# Which changes help an antibody bind a dinitrogenase cofactor biosynthesis domain?

Target, a dinitrogenase iron-molybdenum cofactor biosynthesis domain-containing protein from Syntrophaceae: MKVAIPMFKDRISPLFSTAPEALLVQTEGGRVCGSWKINLARLSPTERRVKFLGLGIEALFCGGIDEATRRWFERQGIHVEDNRMGNAMEILERHLYASCSERLNET

Starting antibody Fv: VH: QITLKESGPTLVKPTQTLTLTCTFSGFSLSTNNMGVSWIRQPPGKALEWLASIWAKDQKDNNPSLKSRLTVTKDTSKNQVVLTMTNMDPVDTATYYCARADQPPGIPTGLDIWGQGTLVTVSS VL: DIQMTQSPSSLSTSVGDRVTITCRASQDVGFLLAWYQQKPGKAPKLLIYAADRLQSGVASRFSGSGSGTDFTFTISSLQPEDVATYFCQQYLEIPWTFGQGTKLEIK

The site is mostly helical, with the hydrophobic Val50, Leu53 and Trp72, the charged Arg49, Arg71 and Arg75, and loops around Gly56 and Gly77. Target residues carry no prefix, while H: and L: mark the antibody's heavy and light chains, each numbered sequentially.

At the start, heavy-chain loop CDR-H2 faces Arg71 and Arg75, CDR-H3 and CDR-L1 meet around Leu53, and CDR-L3 reaches Arg49, Trp72 and Arg75. Each variant is compared with the parent sequence, the best design up to that point. All structures and outcomes here are computed predictions, untested by experiment.

## 1. What do H:Asn33→Met, H:Ala100→Pro and H:Gln102→Arg do together?

Predicted affinity rises, and all three changes enter the parent sequence. Position H:33 trades a faint contact with Gly77 for one with Glu74, H:100 stays off the target, and H:Arg102 gives up the glutamine's packing against Gln76. L:Leu92 also replaces L:Asp28 against Thr46. These contacts do not explain the gain, though proline may help by stiffening CDR-H3.

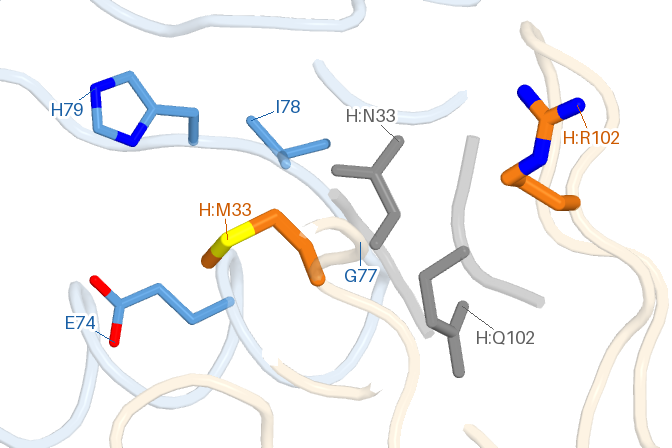
H:Gln102→Arg and H:Asn33→Met, with the old side chains (gray) overlaid on the new (orange) near target residues Glu74, Gly77, Ile78 and His79 (blue). Throughout, dashed lines are the polar contacts of just the one model drawn; the description keeps to bonds found in a majority of the models.

## 2. What follows from H:Asp60→Gly and H:Ile106→Lys?

Predicted affinity falls sharply, and the parent sequence stands. H:Asp60 forms salt bridges with Arg71 and Arg75, while H:Ile106 grazes Leu53, Gly54 and Gly56. The variant cannot be placed reliably on the target. Losing the carboxylate that pairs with both arginines is a plausible cause, although a new charge near Leu53 could contribute.

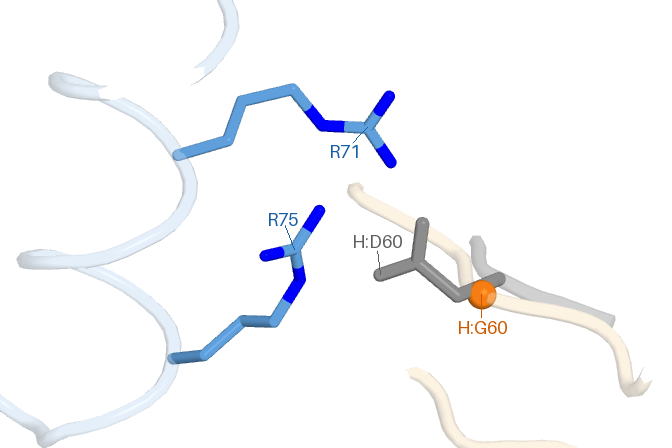
H:Asp60→Gly beside Arg71 and Arg75, with the variant laid onto the parent's pose.

## 3. How does the design respond to H:Met33→Asn, H:Trp54→Tyr and L:Ile94→Val?

The combination is predicted to weaken binding and is dropped. L:Val94 still rests against Arg75, and H:33 shifts its light touch from Glu74 to Gly77, but H:Tyr54 loses the tryptophan's contact with Arg75. A broad indole ring suits packing against arginine, so its loss is the likeliest cost. Thr46 also passes from L:Leu92 back to L:Asp28.

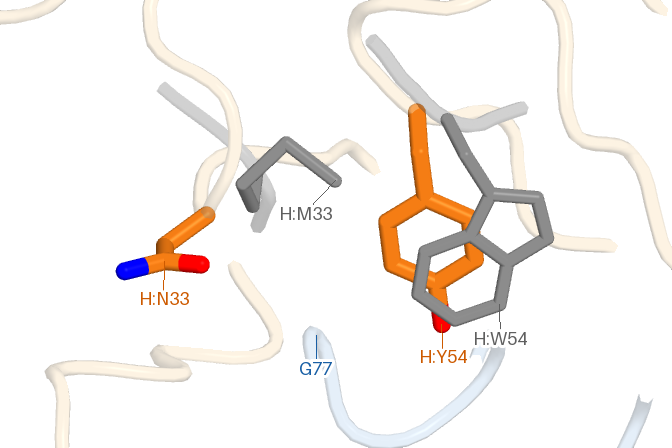
H:Met33→Asn and H:Trp54→Tyr shown with Gly77, the parent overlaid on the new pose.

## 4. What about H:Lys56→His, H:Gln58→Ala and L:Glu93→Asp?

Predicted affinity stays about the same, so the parent sequence is kept. Neither residue at H:56 holds the target, and H:Ala58 loses the glutamine's packing against Arg71. The shorter L:Asp93 keeps the salt bridge to Arg49 and adds a hydrogen bond to Trp72. The loss and gain may cancel, or both may be minor.

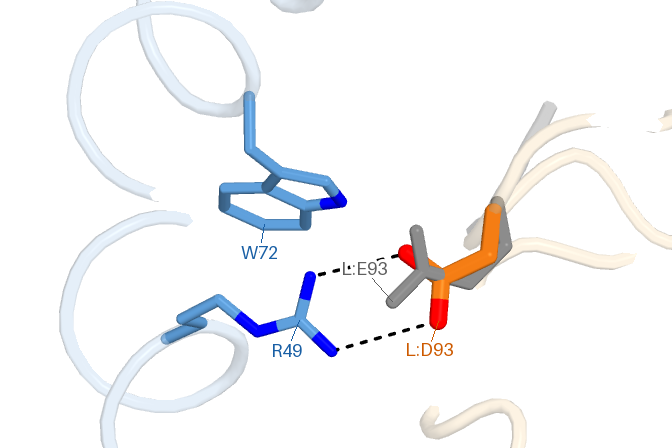
L:Glu93→Asp with Arg49 and Trp72.

## 5. Where do L:Leu32→Lys, L:Leu92→Ile and L:Ile94→Leu lead?

They are predicted to weaken binding greatly, and none is retained. In the parent, L:Leu32 lies against Leu53 and Trp72, L:Leu92 against Thr46 and Trp72, and L:Ile94 against Arg75. The backbone of L:Leu92 also hydrogen-bonds to Trp72. No dependable pose emerges for the variant, perhaps because lysine brings charge into a hydrophobic patch while the other changes reshape the packing.

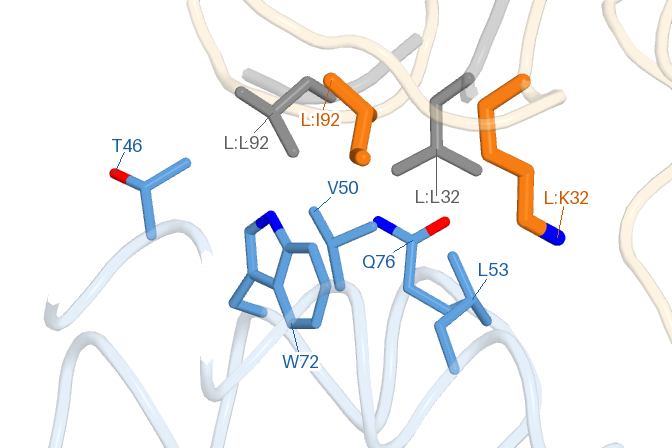
L:Leu92→Ile and L:Leu32→Lys among Thr46, Val50, Leu53, Trp72 and Gln76.

## 6. What is the effect of H:Asp60→Asn, H:Gly105→Asn and L:Leu32→Ala?

A steep fall in predicted affinity leaves the parent sequence in place. Asparagine resembles H:Asp60 in shape but lacks the charge for its salt bridges, and alanine offers less surface than L:Leu32 to Leu53 and Trp72. H:Gly105 only brushes Gly56 and Ile57. With the variant's pose uncertain, lost charge and lost packing are both reasonable suspects.

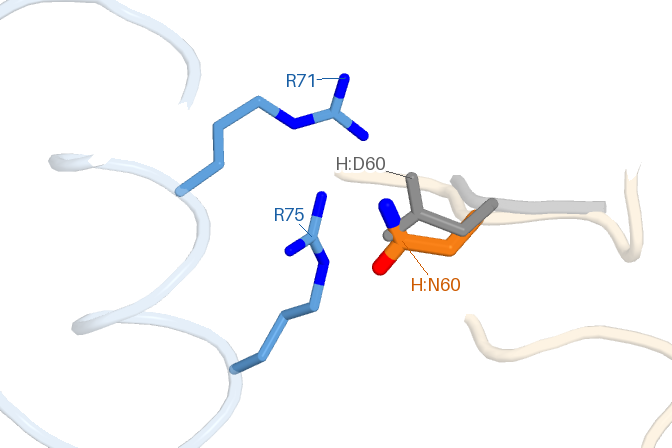
H:Asp60→Asn near Arg71 and Arg75, superimposed on the parent's pose.

## 7. How do H:Met33→Asn, H:Trp54→Tyr and H:Gln58→Asp fare?

Predicted affinity falls, and the variant is set aside. H:Tyr54 only skims Arg75, while H:Asp58 exchanges packing against Arg71 for a position near the like-charged Glu74. L:Leu92 also loses Thr46. These costs appear to outweigh the new packing of H:Asn33 against Gly77 and a hydrogen bond from H:Arg102 to the Glu74 backbone.

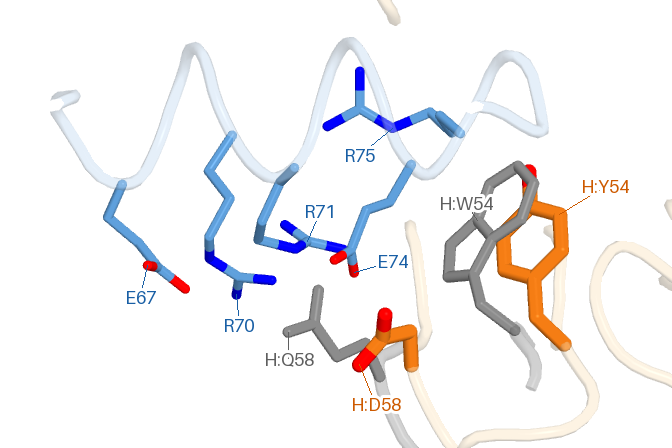
H:Gln58→Asp and H:Trp54→Tyr with Glu67, Arg70, Arg71, Glu74 and Arg75.

## 8. What happens with L:Tyr91→Phe and L:Leu92→Tyr?

The pair is predicted to weaken binding severely and is discarded. The antibody adopts a different pose, losing the backbone hydrogen bonds from L:Tyr91 to Gln76 and from L:Leu92 to Trp72, along with the leucine's packing. Instead, L:Phe91 grazes Arg49 and the L:Tyr92 backbone bonds to it. A bulky ring may not fit where leucine meets Thr46 and Trp72, though the missing hydroxyl at L:91 could also matter.

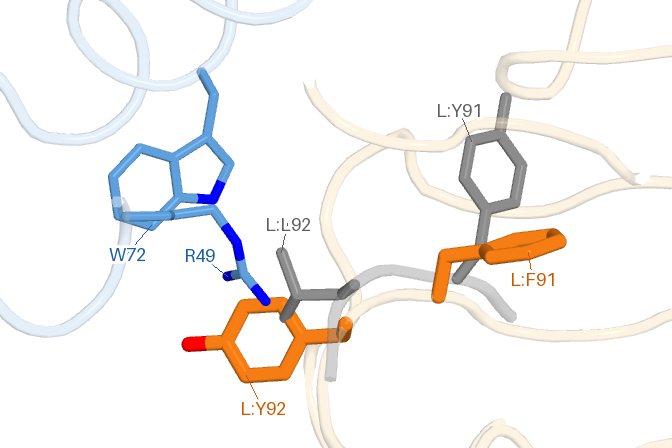
L:Leu92→Tyr and L:Tyr91→Phe with Arg49 and Trp72, the parent overlaid on the new pose.

## 9. What comes of H:Asp60→Phe, H:Ile106→Met and L:Leu32→Thr?

Predicted affinity falls far below that of the parent sequence, which stays. The variant has no trustworthy pose, so only the old contacts offer clues. Phenylalanine cannot form salt bridges with Arg71 and Arg75, and threonine is a smaller, more polar partner for Leu53 and Trp72. Either seems more consequential than replacing the lightly engaged H:Ile106.

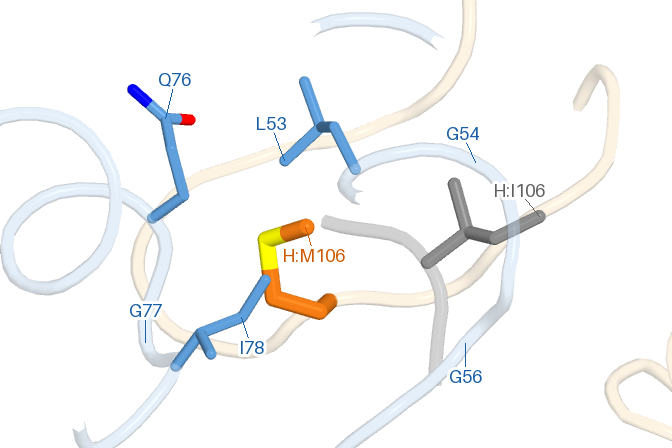
H:Ile106→Met with nearby target residues, including Leu53, Gly54 and Gly56.

## 10. How do H:Met34→Leu and H:Gly105→Ser affect the design?

There is little change in predicted affinity, and neither is adopted. H:Leu34 loses the methionine's packing against Gln76 and Gly77, while H:Gln58 gains a hydrogen bond to Glu74. H:Ser105 brushes Leu53 and Gly56 where glycine brushes Gly56 and Ile57. This part of the interface seems to tolerate modest substitutions.

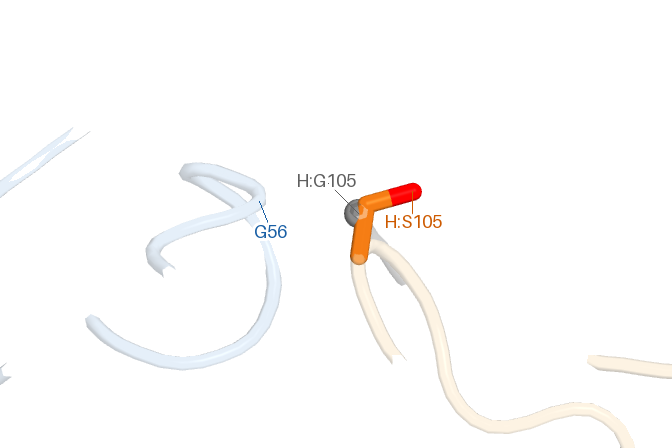
H:Gly105→Ser next to Gly56.

## 11. What do H:Met33→Tyr and H:Trp54→Lys bring?

They bring a large fall in predicted affinity and are dropped. H:Tyr33 loses the faint contact with Glu74, and H:Lys54 hydrogen-bonds to the backbone of Arg75 instead of packing against that residue. L:Asp28 regains Thr46. Swapping an aromatic face for a positive charge beside an arginine is probably the main penalty, though it is not tested alone.

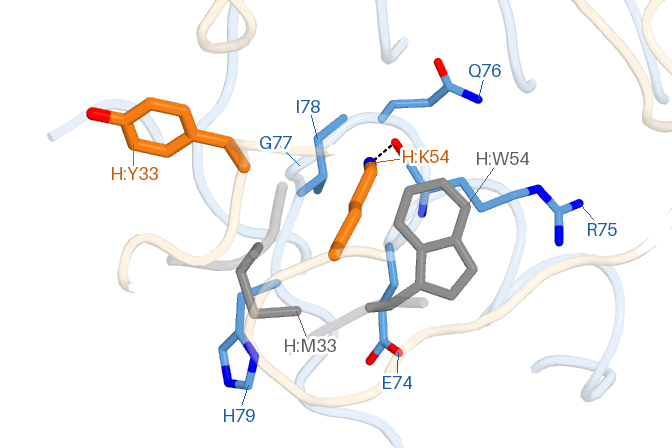
H:Trp54→Lys and H:Met33→Tyr along the target stretch from Glu74 to His79.

## 12. What results from H:Ile106→Ala and L:Phe31→Tyr?

This variant is predicted to strengthen binding and becomes the parent sequence. H:Ala106 sheds only glancing contacts. Where L:Phe31 packs against Val50, Leu53 and Gly54, L:Tyr31 packs against Val50 and hydrogen-bonds to the Gly54 backbone. Tyrosine plausibly suits this spot by offering both a ring for the hydrophobic surface and a hydroxyl for the backbone, although the alanine may share the credit.

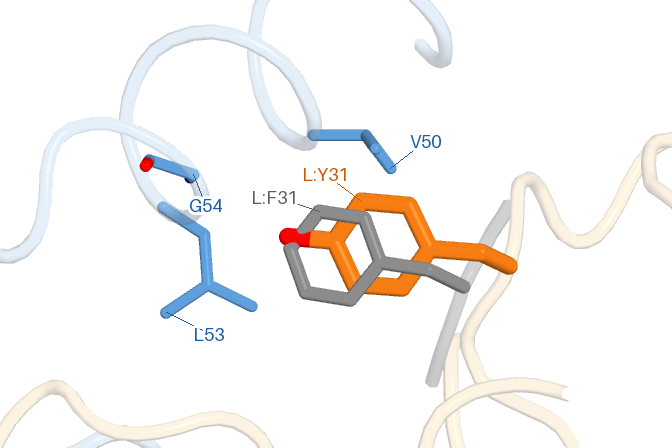
L:Phe31→Tyr beside Val50, Leu53 and Gly54.

## 13. What does H:Met33→Asn do on its own?

Predicted affinity rises, so the starting asparagine returns to the parent sequence. H:Met33 has no lasting target contact by this stage, and H:Asn33 just reaches Gly77, which hardly explains the gain. A small polar residue may simply suit this edge better. The result suggests that the accompanying changes account for the losses in variants 3 and 7, though those have a different parent.

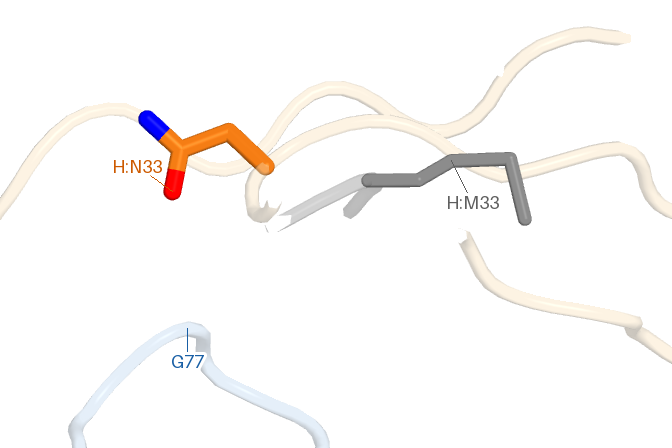
H:Met33→Asn near Gly77.

## 14. How does the design fare with H:Arg102→Lys and L:Tyr31→Phe?

Binding is predicted to weaken sharply, and the parent sequence holds. H:Arg102 now hydrogen-bonds to the backbones of Glu74 and Arg75 and lies along Arg75, Gln76 and Gly77. Lysine, lacking the broad guanidinium group, keeps only the Arg75 bond and the Gln76 packing. L:Phe31 retains its packing but loses the bond to Gly54, while L:Leu32 gains contact with Trp72. The lost bonds to the target's backbone probably matter, but the two changes cannot be separated.

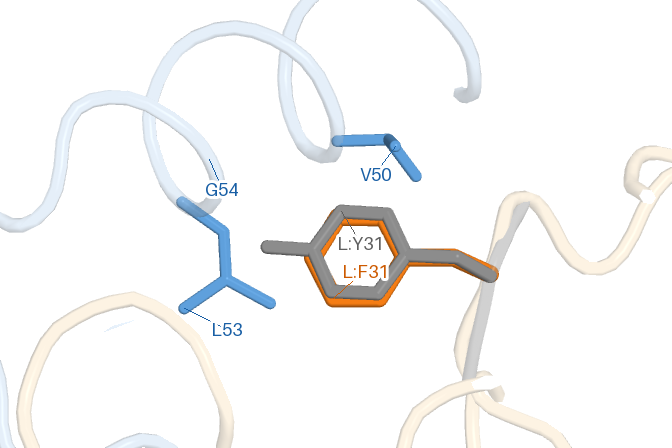
L:Tyr31→Phe with Val50, Leu53 and Gly54.

## 15. What is the effect of H:Asn32→Leu?

Predicted affinity is essentially level, and the change is not carried forward. H:Asn32 makes only marginal contact with Gly77, and leucine makes no consistent contact at all. That touch appears to contribute little.

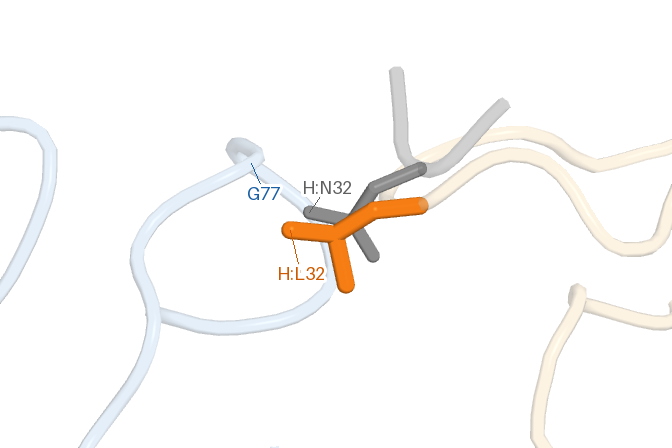
H:Asn32→Leu shown with Gly77.

## 16. Where do H:Asp60→Ser and L:Gly30→Pro take the design?

Predicted affinity falls steeply, so both are rejected. The antibody shifts to another pose, in which H:Ser60 has no salt bridges and L:Pro30 lacks the glycine's slight contact with Val50. Proline may distort CDR-L1. Still, every variant lacking H:Asp60 fares far worse, which points to its charge, even though other changes always accompany its loss.

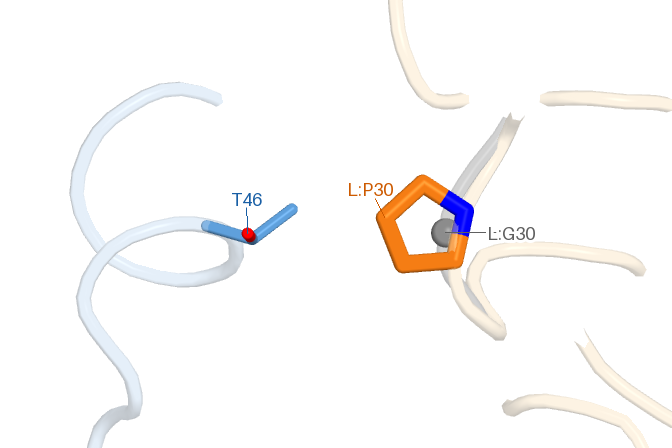
L:Gly30→Pro with Thr46, the parent overlaid on the new pose.

## 17. What happens with H:Pro104→Trp, H:Gly105→Trp and L:Tyr31→Asp?

The three are predicted to weaken binding greatly and are not kept. In the parent, H:Pro104 sits against Gly56, H:Gly105 skims Leu53 and Gly56, and L:Tyr31 covers Val50, Leu53 and Gly54 while bonding to the Gly54 backbone. The variant finds no convincing placement. Two tryptophans may crowd CDR-H3, and aspartate puts charge where an aromatic ring meets hydrophobic residues.

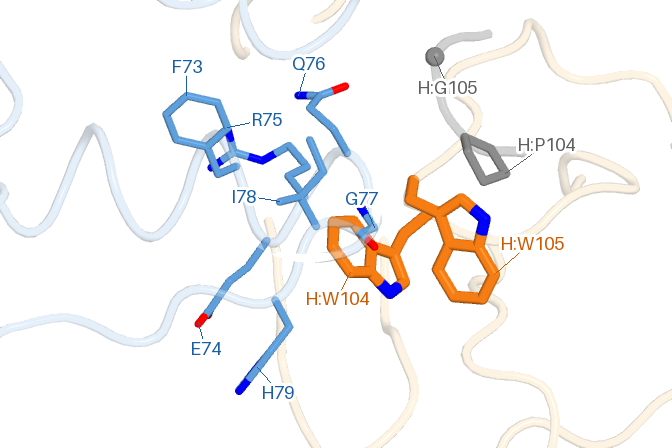
H:Pro104→Trp and H:Gly105→Trp laid onto the parent's pose, with target residues Phe73 to His79.

## Which design comes out best?

Variant 13 does, with predicted binding far stronger than at the start. It differs from the starting antibody by H:Ala100→Pro, H:Gln102→Arg, H:Ile106→Ala and L:Phe31→Tyr.

Final sequence: VH: QITLKESGPTLVKPTQTLTLTCTFSGFSLSTNNMGVSWIRQPPGKALEWLASIWAKDQKDNNPSLKSRLTVTKDTSKNQVVLTMTNMDPVDTATYYCARPDRPPGAPTGLDIWGQGTLVTVSS VL: DIQMTQSPSSLSTSVGDRVTITCRASQDVGYLLAWYQQKPGKAPKLLIYAADRLQSGVASRFSGSGSGTDFTFTISSLQPEDVATYFCQQYLEIPWTFGQGTKLEIK

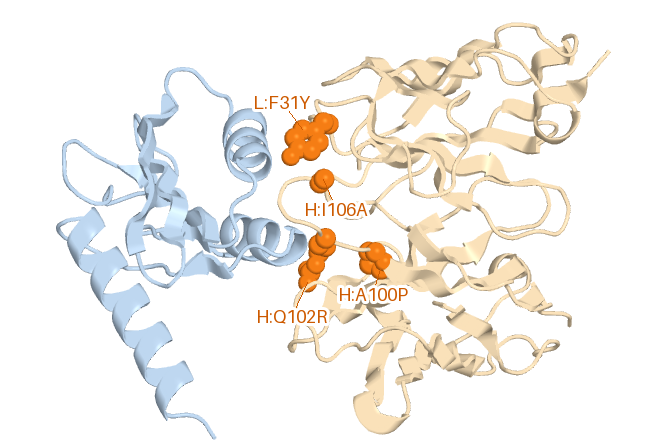
The final complex, with the target pale blue, the antibody pale orange and the side chains that differ from the start as orange spheres.

## What does this target want from a binder?

Most changes come in groups, so the roles of single positions are inferred. Around the target's arginines, the predictions favor acidic and aromatic partners: aspartate at H:60 for Arg71 and Arg75, tryptophan at H:54 against Arg75, and either glutamate or aspartate at L:93 for Arg49.

Over Leu53 and Trp72, they favor keeping the medium-sized hydrophobic leucines at L:32 and L:92, with H:Pro107 also packing against Leu53. They favor side chains that can both pack and hydrogen-bond to the target's backbone, namely tyrosine at L:31 for Gly54 and arginine at H:102 for Glu74 and Arg75. At the edge, asparagine is preferred to methionine at H:33.

The predictions argue against removing the charge at H:60, replacing the indole at H:54, or placing an acid near Glu74. They also disfavor charged or small residues at L:31 and L:32, and bulky rings at L:92, H:104 and H:105.